Scientist: The target is a THD domain-containing protein from Teleostei: MLSSAASALLNVVLYSQVLFKSPSTVMGYIIQSWGSTNPETASTELLRCLQEMPDETPANSCYTAGIVQLHQGDELELVIPYRPQALVSMDADSTFFGVLQLN

The starting nanobody, numbered sequentially along its chain, is: EVQLVESGGGQVETGGSLRLSCQASGSTASISYYAWFRQRPGKEREFVATIELFLGLPTYGSSVKGRFTISRDNAKSTVYLQMNSLKPEDTAVYYCYAYRRGRSSWGQGTQVTVSS

Backbone model:
Amino acid sequence: MLSSAASALLNVVLYSQVLFKSPSTVMGYIIQSWGSTNPETASTELLRCLQEMPDETPANSCYTAGIVQLHQGDELELVIPYRPQALVSMDADSTFFGVLQLN
Amino acid sequence: EVQLVESGGGQVETGGSLRLSCQASGSTASISYYAWFRQRPGKEREFVATIELFLGLPTYGSSVKGRFTISRDNAKSTVYLQMNSLKPEDTAVYYCYAYRRGRSSWGQGTQVTVSS
């Protein structure tokens, strides 16, 4: 009986920014990974970003970056928790997600 | 997939309290957040409360803030909505919601009726 093949270990730079327009006092997101082989596996949190929102002009950007280790075939997900009346600017200069493999 | 079953609805007088429960089953590992929505008679479904699971932070709709409290029990995969100081305007079908791995799951709803 064959076991599964070993996955390559990747060193990856993740970087992301989200521009929030929200009446909430704090907005943020996480970046997490999911293994590719088991749909019931738990995710792994890789990065998080939190920002206080200004009272009078409720807009702020939340930038984070880091080096993480992933396996070949892992999925990445940026999750913004639901907030009523929260808006995200989808302009590419304001909200983006990037991945750069180092090895 | 995640399956959600609500319970705890019923009839209560104005000023009373109810506690709704939502039991999650199936693929529940790493649910990102739970929420409650409601649909009042003749109205569209509206947001009530949410709790995200990486910081445990709740957020509430303006009409229920200060009266309703969302909470969870990770060991039981259960989320709750404590509803205090109920008003006739809170009469609605209440729906549990969960988000996991890019997928939304909805419960079938539980009726809450607030009489004067």

Colleague: All structures and binding effects here are computational predictions, with no experimental measurements behind them.

Scientist: Does S to H at binder position 30 give the target a stronger partner?

Colleague: No, a far weaker one is predicted. This CDR1 serine sits against target W34, A42 and S43, hydrogen-bonding to S43. The variant has no reliable pose, perhaps because a ring crowds that space. The starting design remains the reference.

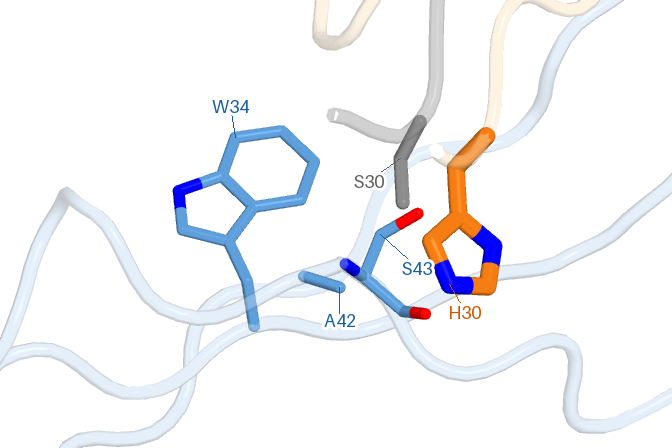
S to H at position 30 near target W34, A42 and S43, with old side chains gray, new ones orange and target residues blue. In every panel, a dashed line is a polar contact in that particular model; only those that persist from model to model count as bonds in the text.

Scientist: Any binding benefit from R to I at position 101?

Colleague: None, it's a large predicted liability. In CDR3, the arginine lies against target W34, hydrogen-bonds to the G35 backbone and forms a salt bridge with E75. Isoleucine can supply neither polar interaction, which may explain why its placement is uncertain.

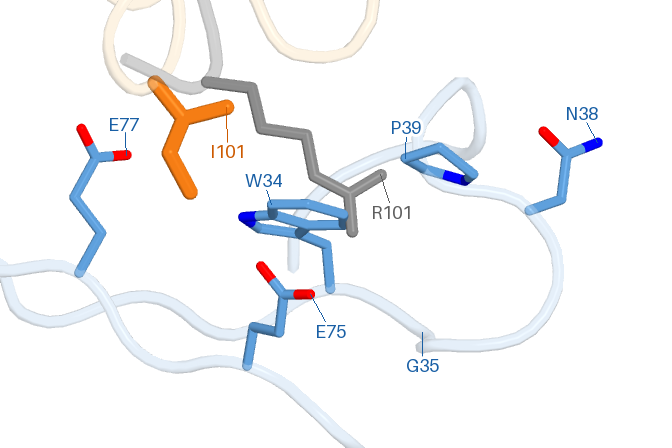
R to I at position 101 near target W34, G35 and E75.

Scientist: Are S to T at position 27 and L to N at position 55 bad news?

Colleague: Yes, predicted binding suffers badly. S27 in CDR1 touches target E40, while L55 in CDR2 meets target L50. Asparagine may spoil that hydrophobic pairing, but with paired replacements and no dependable structure, the blame can't be assigned.

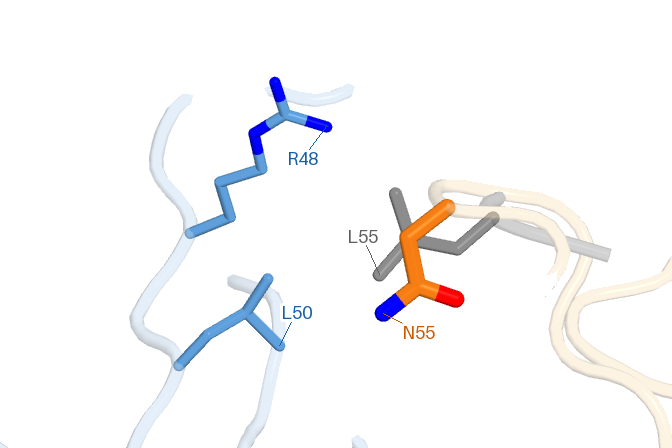
L to N at position 55 near target R48 and L50.

Scientist: Tell me whether E to Y at position 52 with F to Q at position 54 does better or worse.

Colleague: Far worse, computationally, with no settled pose. Both CDR2 residues originally touch target P81, and F54 also contacts I30 and R48. Losing that aromatic surface could be costly, as could adding bulk at 52.

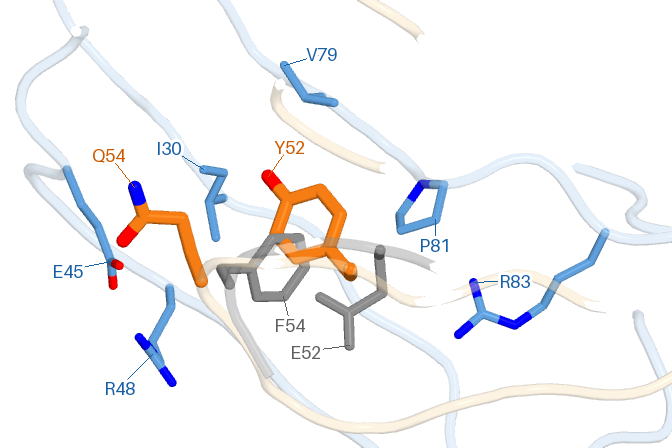
F to Q at position 54 and E to Y at position 52 near target I30, R48, P81 and R83.

Scientist: Do T to W at position 50 and R to M at position 101 undermine the reference?

Colleague: Yes, severely, in the prediction. T50 in CDR2 rests against target Y82, where tryptophan may not fit. Methionine, like isoleucine, lacks the charge to pair with target E75. Without a trustworthy pose, either explanation is possible.

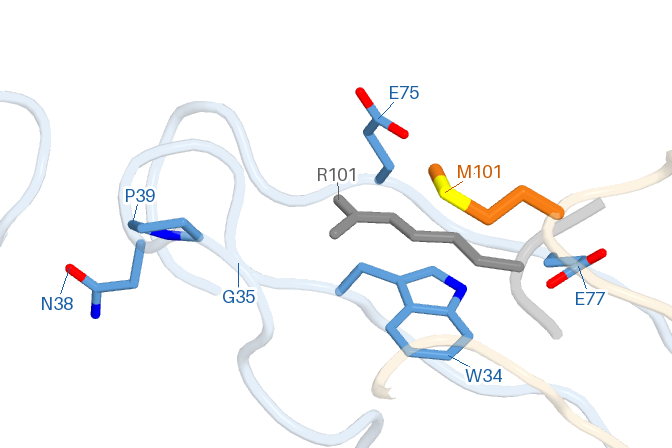
R to M at position 101 near target W34, G35 and E75.

Scientist: S to Q at position 30 with Y to F at position 99: gain, loss or wash?

Colleague: A large predicted loss. Glutamine lengthens the side chain beside target S43, and phenylalanine removes the hydroxyl from a CDR3 tyrosine that hydrogen-bonds to target E77. Either could matter, and the new contacts are unclear.

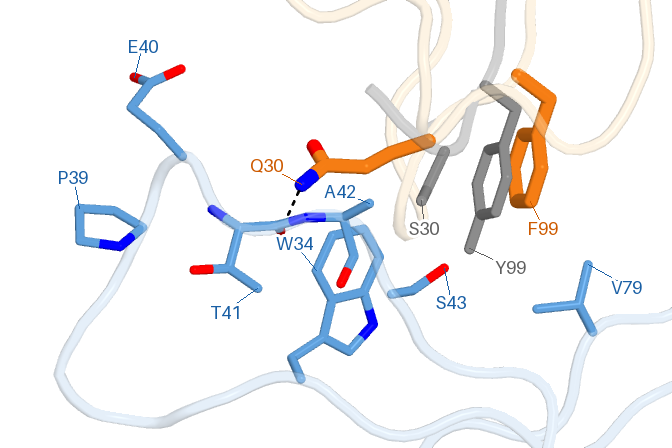
S to Q at position 30 and Y to F at position 99 near target W34, S43 and V79.

Scientist: Do T to V at position 59 and Y to K at position 99 make a stronger partner?

Colleague: No, a much weaker one is expected, with no convincing pose. T59 in CDR2 touches target R83 and P84 and hydrogen-bonds to R83, which valine's side chain can't do. Lysine could in principle pair with target E77, but it gives up the tyrosine's shape.

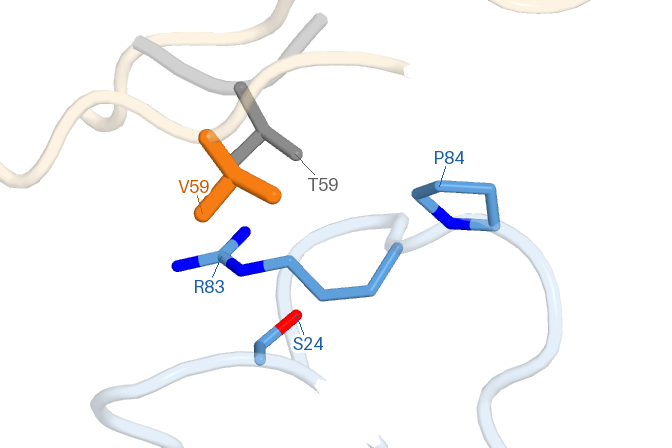
T to V at position 59 near target R83 and P84.

Scientist: Any benefit from Y to D at position 33 with L to M at position 53?

Colleague: Yes, a predicted benefit. In CDR1, tyrosine's packing against target P81 and Y82 gives way to aspartate's hydrogen bond with the Y82 backbone. Position 53 in CDR2 makes no lasting contact either way, and binder T59 stops packing against R83. The new bond may help, but neither replacement is isolated. This variant becomes the reference.

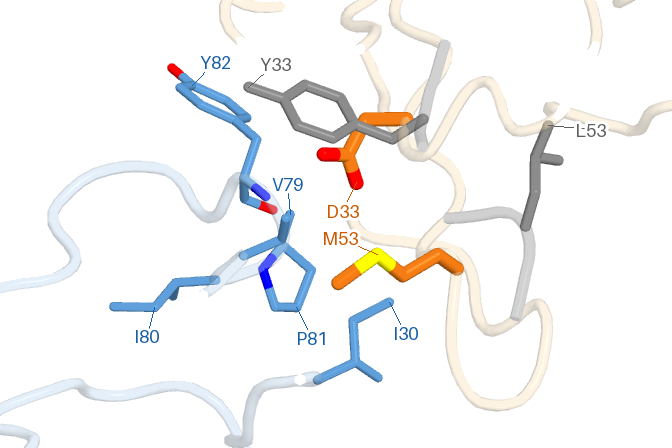
Y to D at position 33 and L to M at position 53 near target P81 and Y82.

Scientist: Is S to N at position 32 bad news?

Colleague: No, good news: predicted binding rises. The CDR1 serine only grazes target V79, whereas asparagine sits against it and hydrogen-bonds to target Q32. Binder Y99 also gains contact with V79, though binder S27 loses a hydrogen bond to E40. The longer side chain seems to fill unused space, and it joins the reference.

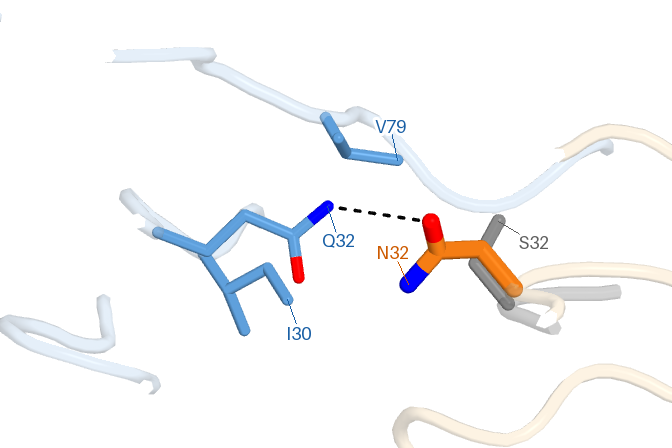
S to N at position 32 near target I30, Q32 and V79.

Scientist: Is N to F at position 32 with E to D at position 52 better or worse?

Colleague: Better, as modelled. Phenylalanine gives up the bond to target Q32 but covers I30, V79 and P81, a nonpolar patch suited to a ring. The shorter aspartate keeps glutamate's P81 contact and salt bridge with R83, while no longer packing against R83. The ring plausibly helps, though the credit can't be divided. Both carry forward.

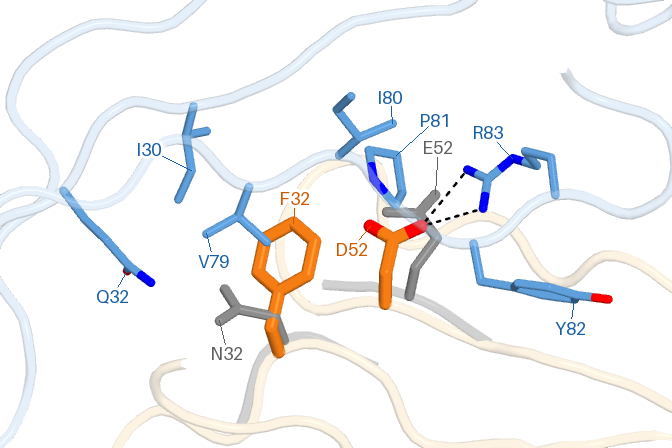
N to F at position 32 and E to D at position 52 near target I30, V79, P81 and R83.

Scientist: Do D to Y at position 33 and L to E at position 57 undermine the reference?

Colleague: No, the variant keeps pace in the prediction. Tyrosine trades the backbone hydrogen bond for packing against target Y82, while binder framework residue F37 loses its Y82 contact. Position 57 in CDR2 only brushes target R83 with either residue. Aspartate at 33 therefore looks dispensable here, but the reference stays.

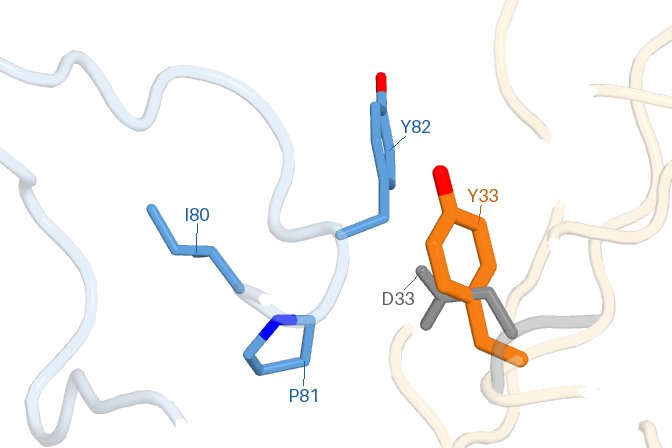
D to Y at position 33 near target I80, P81 and Y82.

Scientist: D to Y at position 33 with G to R at position 102: gain, loss or wash?

Colleague: A heavy predicted loss, with no reliable pose. G102 in CDR3 hydrogen-bonds through its backbone to target E77. Since the previous variant tolerates tyrosine at 33, suspicion falls on the arginine.

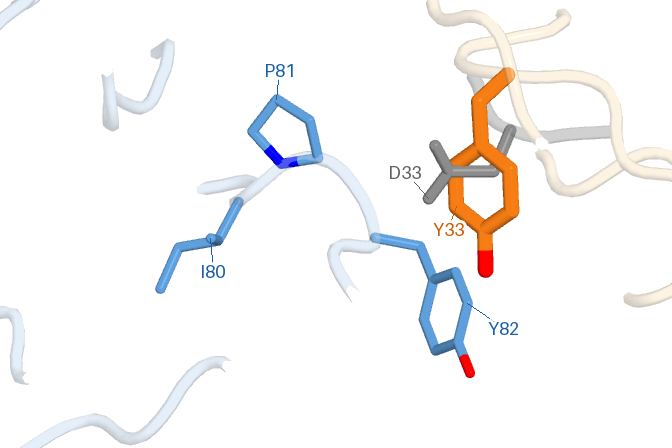
D to Y at position 33 near target I80, P81 and Y82.

Scientist: Do S to T at position 27 and S to D at position 30 make a stronger partner?

Colleague: No, a weaker one is predicted. Threonine still touches target E40. Aspartate keeps the hydrogen bonds to S43 and packs against it, but loses W34. That loss, or a negative charge near the target's acidic loop, could contribute, and threonine isn't cleared either.

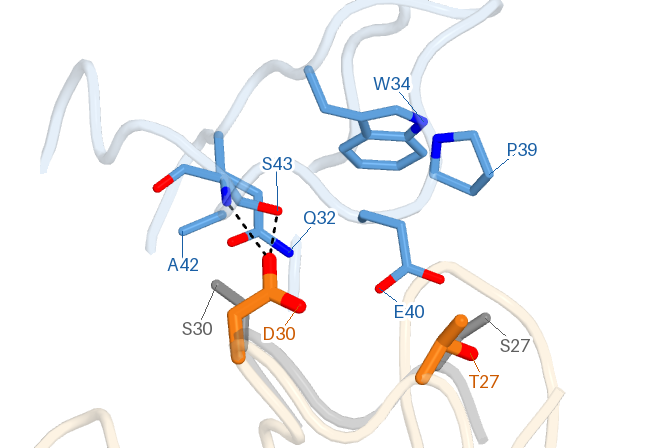
S to D at position 30 and S to T at position 27 near target W34, E40 and S43.

Scientist: Any benefit from F to V at position 54 with L to Y at position 57?

Colleague: None, it's a major predicted liability. F54 now spans target G28, Y29, I30, R48, L50 and P81, a surface valine is probably too small to cover. Position 57 is peripheral, but with the pose unresolved, its tyrosine can't be excused.

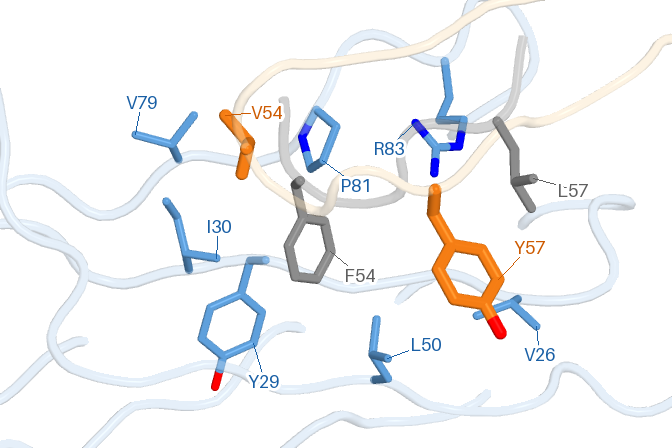
F to V at position 54 and L to Y at position 57 near target Y29, I30, L50, P81 and R83.

Scientist: Is G to R at position 102 bad news on its own?

Colleague: Yes, predicted binding falls sharply and no dependable pose emerges. Despite the acidic target E75 and E77 nearby, glycine's small size or flexibility may be what lets the backbone reach E77. This replacement alone could account for the earlier pair's loss.

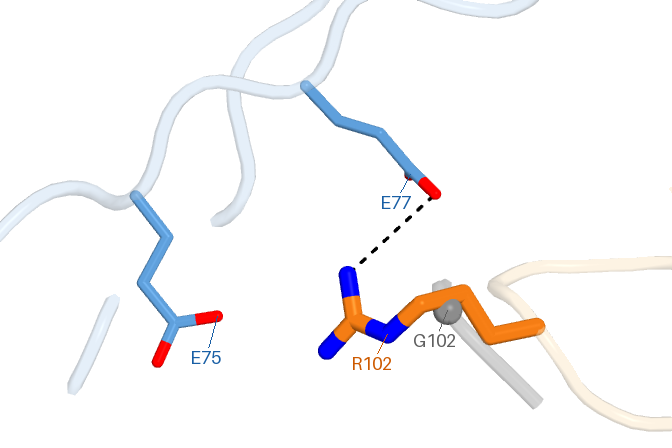
G to R at position 102 near target E75 and E77.

Scientist: Is S to F at position 27 better or worse?

Colleague: Far worse, as computed, and the pose is uncertain. Serine touches target E40, and a bulky hydrophobic ring may suit that charged loop poorly, though so modest a contact hardly explains so large a drop.

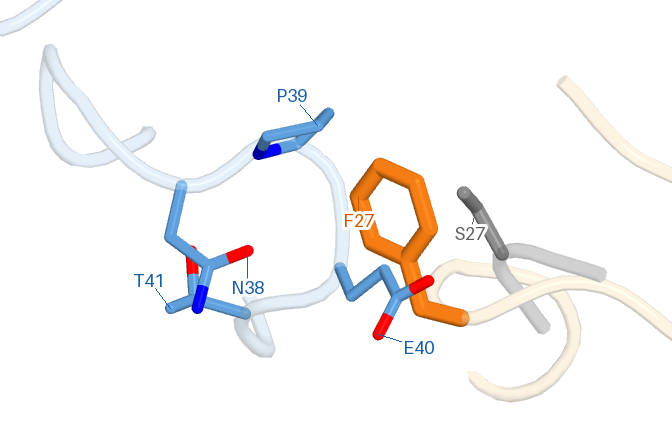
S to F at position 27 near target P39, E40 and T41, with the variant laid onto the earlier design's pose.

Scientist: Which design comes out best?

Colleague: The one carrying F32, D33, D52 and M53. It is predicted to bind far better than the start, with a confidently modelled interface: EVQLVESGGGQVETGGSLRLSCQASGSTASIFDYAWFRQRPGKEREFVATIDMFLGLPTYGSSVKGRFTISRDNAKSTVYLQMNSLKPEDTAVYYCYAYRRGRSSWGQGTQVTVSS

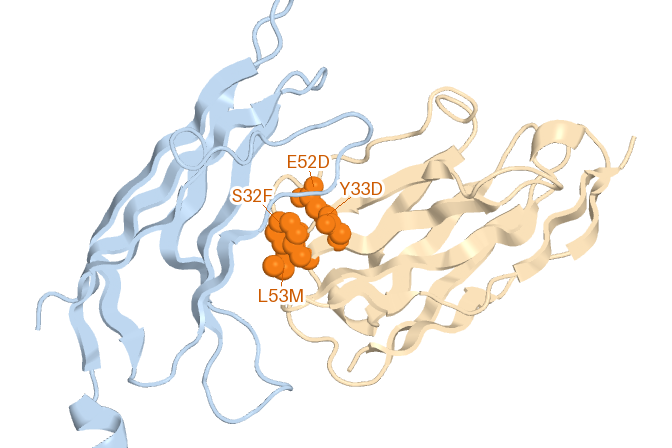
The whole final complex, with the target pale blue, the binder pale orange and side chains that differ from the start as orange spheres.

Scientist: What does this target want from a binder?

Colleague: The predictions favor aromatic rings at binder positions 32 and 54, covering the patch around target I30 and P81, with L55 against target L50. They favor an acid at 52 facing target R83, and arginine at 101 reaching target E75 and W34. Binder Y99 and G102 hydrogen-bond to target E77, while the unvaried R100 holds the backbone of target P39 and T41. Around target Y82, binder F37, F47 and T50 provide packing, and position 33 appears to accept aspartate or tyrosine.

The predictions argue against enlarging S27, S30 or G102, or removing the charge at 101. Shrinking F54 or replacing Y99 also looks risky, though that evidence comes only from paired replacements.